The target was a DUF2442 domain-containing protein from Sutterellaceae.

Target sequence: MTNAIHFQRVTIHLKNGTNLGIDLQAEDPHKPDPQIAAFQNVLADPESQEKVFTFQGIRGVSWVRIKEVVAFDAVPLIFTPAEKEPAQTAQTK

Starting minibinder sequence: SREEVERERERIMRRIERAESEEELERVKREARRVARKLLRQGEDRKAVFVALAIIYREEELIGEPYSPDELVAKMEAFFNARQ

Folding the sequences together gives this model.
Amino acid sequence: MTNAIHFQRVTIHLKNGTNLGIDLQAEDPHKPDPQIAAFQNVLADPESQEKVFTFQGIRGVSWVRIKEVVAFDAVPLIFTPAEKEPAQTAQTK
Amino acid sequence: SREEVERERERIMRRIERAESEEELERVKREARRVARKLLRQGEDRKAVFVALAIIYREEELIGEPYSPDELVAKMEAFFNARQ
Repeated sequence: MTNAIHFQRVTIHLKNGTNLGIDLQAEDPHKPDPQIAAFQNVLADPESQEKVFTFQGIRGVSWVRIKEVVAFDAVPLIFTPAEKEPAQTAQTK
Repeated sequence: SREEVERERERIMRRIERAESEEELERVKREARRVARKLLRQGEDRKAVFVALAIIYREEELIGEPYSPDELVAKMEAFFNARQ
């Protein structure tokens, strides 16, 4: 297992044309965060349209009213902080 | 020491949260990068990434718009690759 950090950026597109960005910590890179499936379920539920959905993300809590959501995407991201090209950072100085 | 770096991390996280302008955040970012690099040397990669994310999230709050996924990755890379 490497130093790679896995997270998922959820971008929610709202009816007013603005967007909401939320990052979820992925414990298992092969499984989406359970909040994504929960969000999909309430989006599909006609009785939940007046409800607010709350995400517990890396930065904290974010919320959205379901009926204001036009679309969302969830993009898995992988980041390795040291990148593995150390030669230039260690040359001088 | 590990304890010193952890105190630095805690202090920098508070400074990031309190930054109210892009100018202030740029000054904080330089110190945040130094702390994140210390965390990397100690094997605390997750903590280092979260320092970088805190900077990026504060940027998004100040501009009022989230970065796209590609922009987010690019800013993470720039954070760790920049010189002080």

All structures and binding outcomes described here were computed predictions, and none was measured in an experiment.

## Mutant 1: A54E

Ala54, in binder helix 3, only grazed the target's Arg59. In this binder, A54E was predicted to reduce binding sharply, and the mutant could not be placed reliably on the target. Although a nearby arginine might seem to invite an acid, the position may have lacked room for a larger, charged side chain.

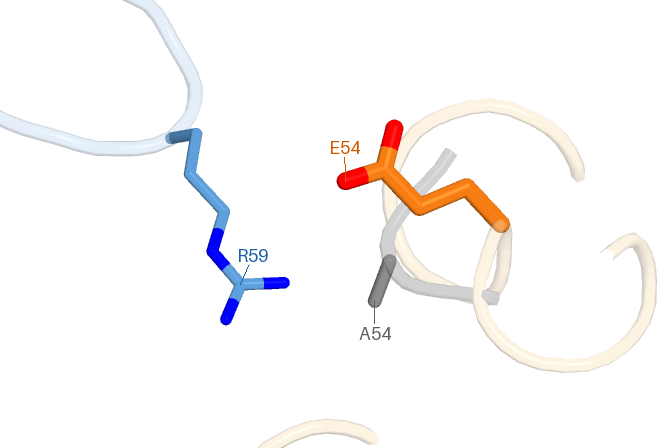
A54E overlaid on the parent pose near target Arg59, with the old side chain in gray, the new one in orange and the target in blue. Throughout, dashed lines are the polar contacts of just the one model drawn; a bond that most other predictions lack is treated as absent in the text.

## Mutant 2: M76L

Met76, in binder helix 4, rested against Phe79 on a target strand. Following M76L, the target was predicted to be bound better than by the starting design, and this mutant became the parent sequence. Leu76 kept that contact and also reached the target's Phe7. Its branched, nonpolar side chain probably fitted the two aromatic rings more snugly than flexible methionine had.

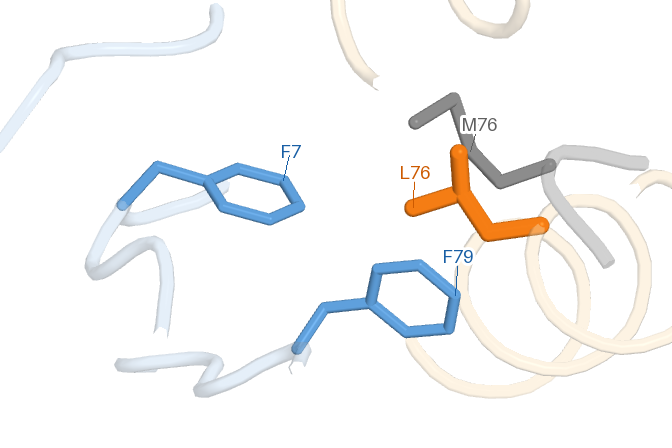
M76L with target Phe7 and Phe79.

## Mutant 3: L40Y

Leu40, in binder helix 2, lay against Pro81 in a target loop. L40Y made essentially no difference to predicted binding and was not kept. Tyr40 touched target Pro81, Glu83 and Lys84. Elsewhere, binder Tyr57 gained contacts with target Ile58 and Arg59, while binder Asp45 left Pro81. The extra contact with charged, probably exposed loop residues may have been worth little.

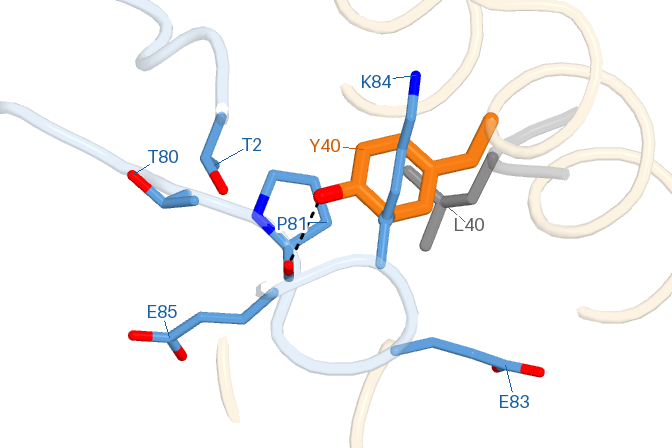
L40Y with target residues including Pro81, Glu83 and Lys84.

## Mutant 4: E4P

Glu4, in binder helix 1, had no lasting contact with the target. The predicted interface for E4P was far worse than that of the parent sequence, and no dependable bound arrangement emerged. No direct contact explained this. Proline lacks a backbone amide hydrogen and restricts backbone geometry, so it may have disturbed the helix.

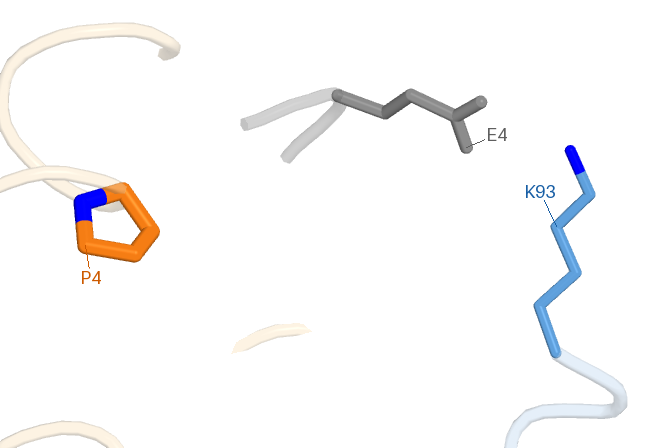
E4P superimposed on the parent pose, with target Lys93.

## Mutant 5: D45S+P69L

Asp45, in binder helix 3, hydrogen-bonded to target Asn3 and touched Pro81, while Pro69, in binder helix 4, sat against target Val75. The computed verdict on D45S+P69L was a large loss. The binder's placement became uncertain. Serine may have been too short to reach Asn3, or leucine may have altered the start of helix 4, but the two effects could not be separated.

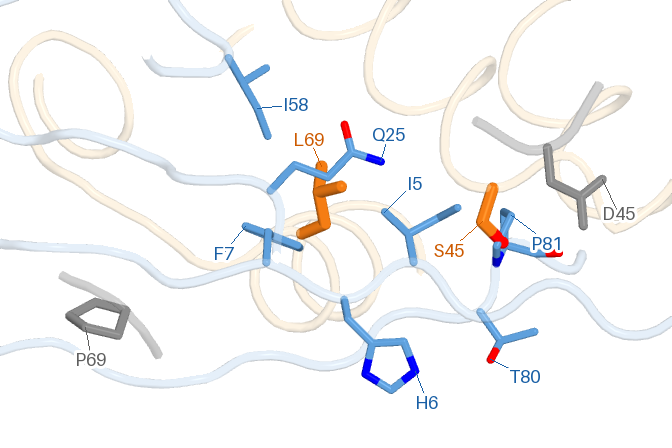
D45S+P69L overlaid on the parent pose, with target residues including Ile5, Phe7 and Pro81.

## Mutant 6: P66D

Pro66, in the binder loop between helices 3 and 4, lay over the target's strand residues Asn19 and Gly21. In this binder, P66D greatly reduced predicted binding and left no well-defined complex. Aspartate would have loosened the loop and put a charge where a nonpolar ring had been, and either could have been costly.

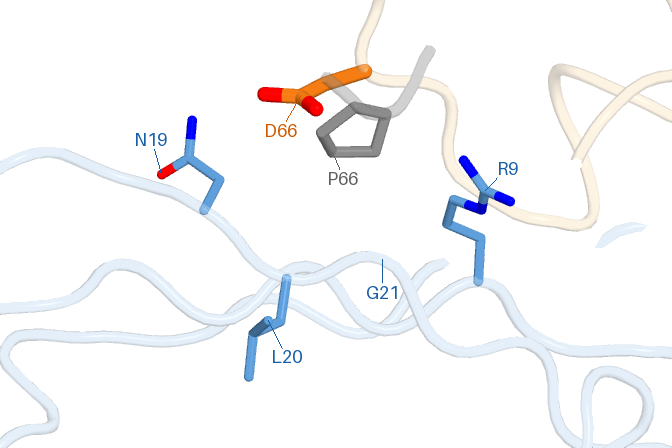
P66D set on the parent pose, with target Arg9, Asn19, Leu20 and Gly21.

## Mutant 7: P66V

Valine next replaced the same binder proline over target Asn19 and Gly21. Following P66V, the target was expected to be bound far more weakly than by the parent sequence, again without a reliable placement. Since a nonpolar replacement fared as poorly as a charged one, proline's shape or its restraint on the backbone was probably what mattered.

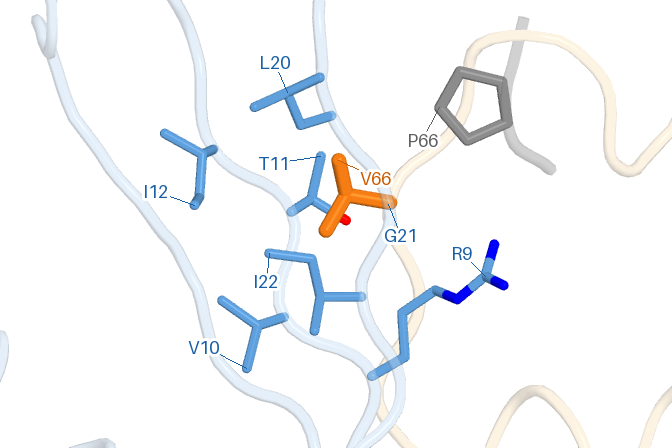
P66V set on the parent pose, with target residues including Arg9, Leu20 and Gly21.

## Mutant 8: E60D+L72Y

Glu60, in binder helix 3, formed a salt bridge with target Arg9, and Leu72, in binder helix 4, packed against target Phe7 and Arg9. E60D+L72Y made predicted binding much weaker, and no trustworthy complex resulted. The shorter acid may have fallen short of the arginine, or the bulkier tyrosine may have crowded it. This mutant alone could not distinguish the two.

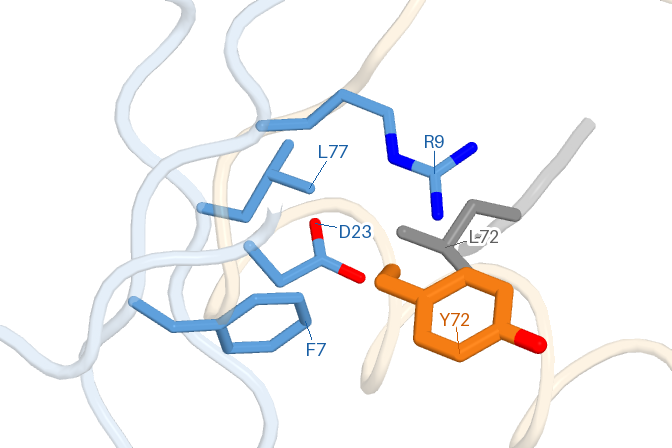
L72Y overlaid on the parent pose, with target Phe7, Arg9, Asp23 and Leu77.

## Mutant 9: I12V

Ile12, in binder helix 1, made no persistent contact with the target. The modelled interface for I12V was better than that of the parent sequence, and the replacement was carried forward with M76L. Val12 had no steady target partner either, but binder Tyr57 gained packing against target Ile58 and a backbone hydrogen bond with Arg59. The smaller side chain may have let the helices settle differently. However, L40Y had produced the same Tyr57 contacts without benefit, so they did not fully explain the gain.

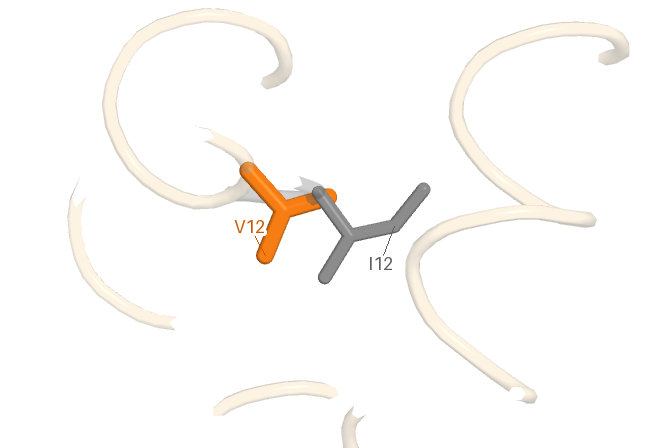
I12V, with no target residue near enough to be drawn.

## Mutant 10: F50Y+P66A

Phe50, in binder helix 3, leaned on target Ile58, and binder Pro66 now covered target Asn19, Leu20 and Gly21. For F50Y+P66A, the predicted verdict was a heavy loss, with the binding position unresolved. Removal of the proline was a plausible cause, given P66D and P66V. Tyrosine's hydroxyl might also have suited a nonpolar contact poorly, but it was not tested alone.

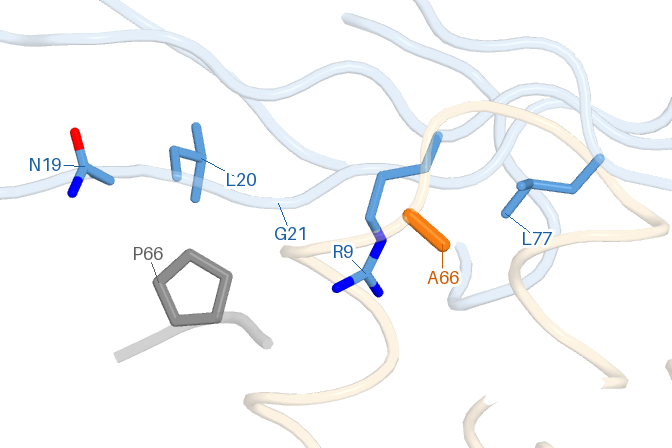
P66A superimposed on the parent pose, with target residues including Asn19, Leu20 and Gly21.

## Mutant 11: E60D

In the current parent sequence, binder Glu60 formed salt bridges with both Arg9 and Arg59 of the target. In this binder, E60D alone was predicted to reduce binding severely, and the complex could not be modelled with confidence. Aspartate kept the charge but was one methylene shorter, which suggested that reach mattered. This replacement might have been enough to account for the earlier loss with E60D+L72Y.

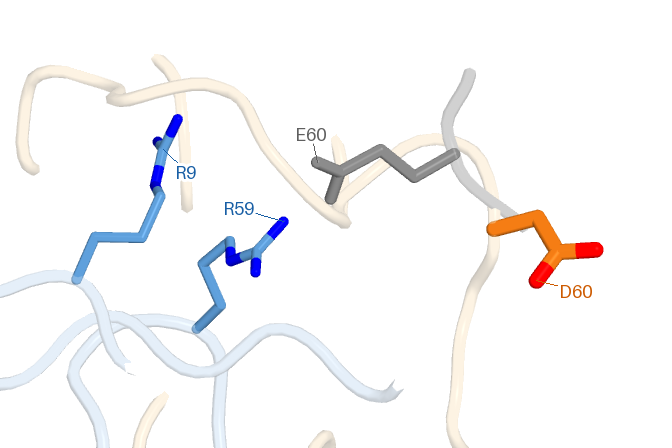
E60D with target Arg9 and Arg59.

## Mutant 12: D45H+V73L

Binder Asp45 hydrogen-bonded to target Asn3 and packed against it and Pro81, while Val73, in binder helix 4, touched target Leu77. Following D45H+V73L, the target was predicted to be bound better, and both replacements joined the parent sequence.

His45 kept the packing on Asn3 and Pro81 without the hydrogen bond, and Leu73 spanned target Leu77 and Phe79. Binder Leu40 lost a contact with target Glu83. The longer leucine plausibly covered more of the nonpolar strand surface, although neither replacement could be credited separately.

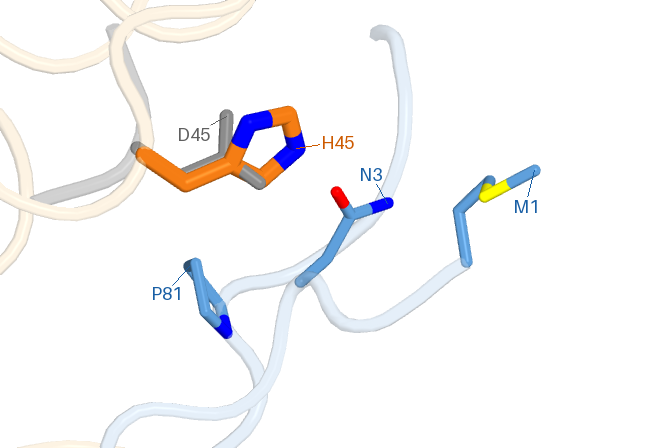
D45H with target Met1, Asn3 and Pro81.

## Mutant 13: L76E

Binder Leu76 sat against the target's Phe7 and Phe79. L76E made modelled binding far weaker. Glu76 retained only Phe79, and the surrounding packing shifted: binder Phe50 and Leu53 picked up target Phe7, binder Leu72 lost it, and binder Leu53 and Tyr57 left target Ile58. A carboxylate was probably costly to bury among aromatic rings with no partner for its charge.

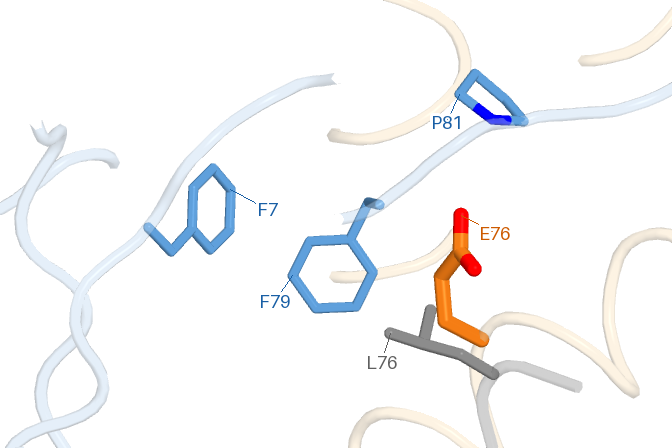
L76E with target Phe7, Phe79 and Pro81.

## Mutant 14: L40V+R83T

Binder Leu40 touched target Pro81 and Ala82, and Arg83, in the binder's C-terminal tail, formed a salt bridge with target Glu85. The computed interface for L40V+R83T was about equal to that of the parent sequence, which was retained. Val40 kept only Pro81, and Thr83 gave up the salt bridge and merely brushed target Pro86. The lost contacts probably contributed little, as is common at an exposed rim, though the two replacements could have offset each other.

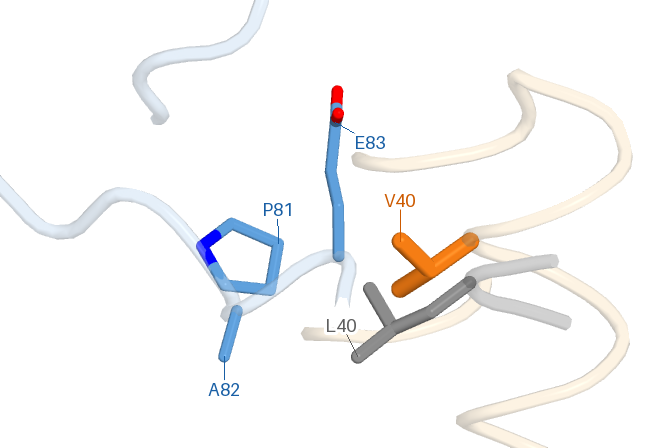
L40V with target Pro81, Ala82 and Glu83.

## Mutant 15: Y57L

Tyr57, in binder helix 3, packed against target Asp23, Ile58 and Arg59, with a hydrogen bond to Asp23 and a backbone hydrogen bond to Arg59. The verdict on Y57L was a large predicted loss. Leu57 only packed against Arg59, and binder Glu60 lost its salt bridge to that residue, although binder Leu53 gained target Phe7. Tyrosine's broad ring and hydroxyl apparently served this mixed polar and nonpolar site in a way leucine could not.

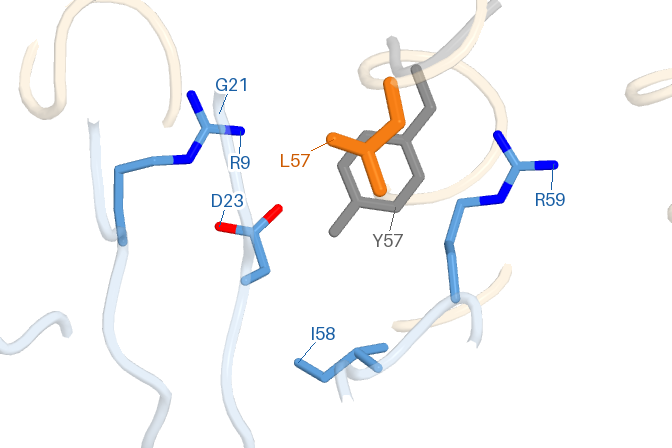
Y57L with target residues including Asp23, Ile58 and Arg59.

## Mutant 16: E60D

Binder Glu60, still paired with target Arg9 and Arg59, was shortened again, now in the parent sequence carrying His45 and Leu73. In this binder too, E60D greatly reduced predicted binding. This time the contacts could be read: Asp60 held Arg59 but not Arg9. Binder Glu65 and Pro66 also lost target Asn19, and binder Leu53 lost target Ile58. This supported the inference that glutamate's length was needed to serve both arginines.

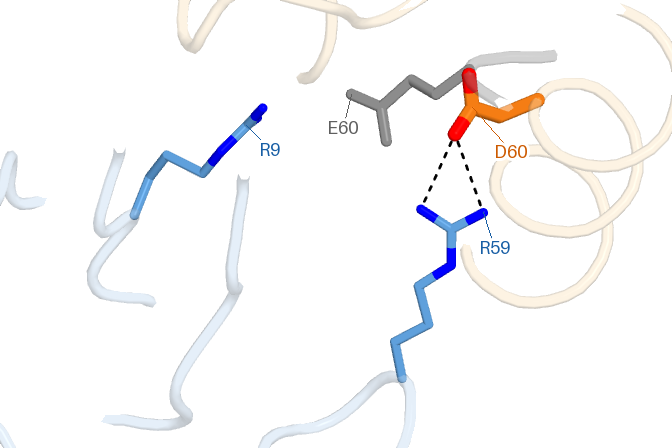
E60D beside the target's Arg9 and Arg59.

## Mutant 17: E60Y

Tyrosine then replaced the same binder glutamate that bridged target Arg9 and Arg59. Following E60Y, the target was expected to be bound far less well than by the parent sequence. Tyr60 found no stable partner, and binder Tyr57 lost its packing on target Asp23 and Ile58 and its backbone hydrogen bond with Arg59. Taken with E60D, this suggested that the position required both reach and negative charge.

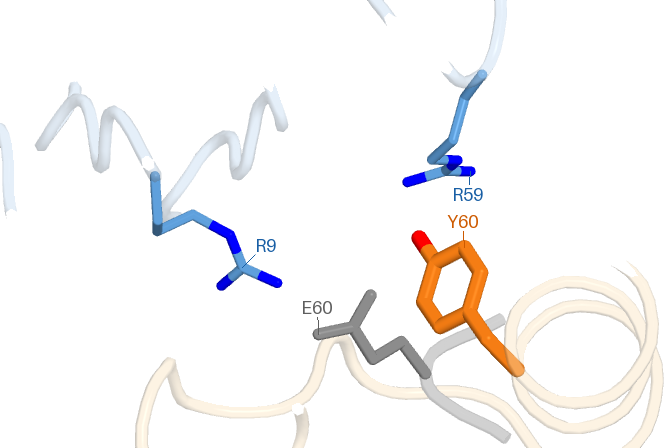
E60Y with target Arg9 and Arg59.

## Mutant 18: Y67S

Tyr67, in the binder loop after helix 3, made a backbone hydrogen bond with target Arg9. Y67S made computed binding much weaker. Ser67 preserved that bond, but binder Tyr57 lost its hydrogen bonds with target Asp23 and Arg59 and its packing on Ile58. The large ring at position 67 may have braced the loop and neighboring helix, supporting the interface indirectly.

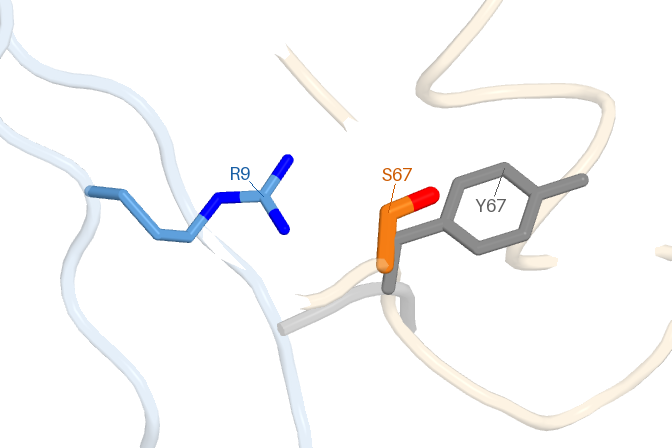
Y67S with target Arg9.

## Mutant 19: L76A

Binder Leu76, which contacted target Phe7 and Phe79, was replaced with alanine. The predicted interface for L76A was far worse than that of the parent sequence. Ala76 touched only Phe79, and binder Tyr57 slipped off target Ile58. Alanine probably left a gap, so nonpolar character alone seemed insufficient. Of the four residues seen at this position, only leucine reached both rings.

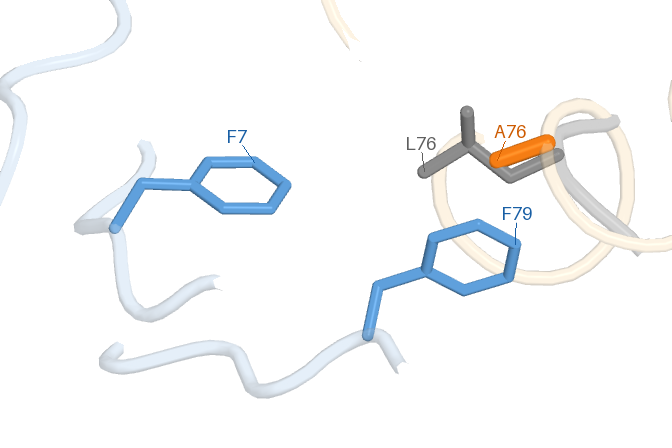
L76A with target Phe7 and Phe79.

## The final design

The best design was mutant 12, which carried I12V+D45H+V73L+M76L relative to the start. It was predicted to bind far better than the starting design, and its interface was modelled with confidence.

Final sequence: SREEVERERERVMRRIERAESEEELERVKREARRVARKLLRQGEHRKAVFVALAIIYREEELIGEPYSPDELLAKLEAFFNARQ

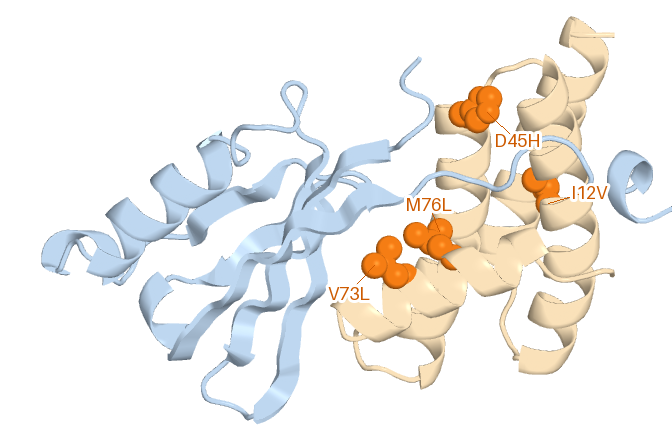
The final complex, with the target in pale blue, the binder in pale orange and the side chains that differ from the start as orange spheres.

## What the predictions favored

The predictions favored close nonpolar packing of binder helix 4 on the target's strand residues Phe7, Val75, Leu77 and Phe79. Binder Pro69, Leu72, Leu73, Leu76 and Phe80 supplied it. The clearest evidence came at position 76, where leucine outperformed methionine, and both alanine and glutamate fell far below leucine.

On the polar side, they favored glutamate at binder position 60, long enough to pair with target Arg9 and Arg59, and tyrosine at 57, which hydrogen-bonded to target Asp23 while packing on Ile58 and Arg59. The binder loop did best with proline at 66, against target Asn19 and Gly21, and tyrosine at 67. Binder positions 40 and 83 appeared tolerant. Valine was preferred to isoleucine at 12, away from the interface, while His45 and Leu73 were supported only as a pair.

The changes to avoid, on these predictions, were shortening or neutralizing the binder's Glu60, replacing its Pro66, trading its Tyr57 or Tyr67 for smaller residues, placing an acid at 54 or 76, shrinking 76 to alanine, and introducing proline early in helix 1.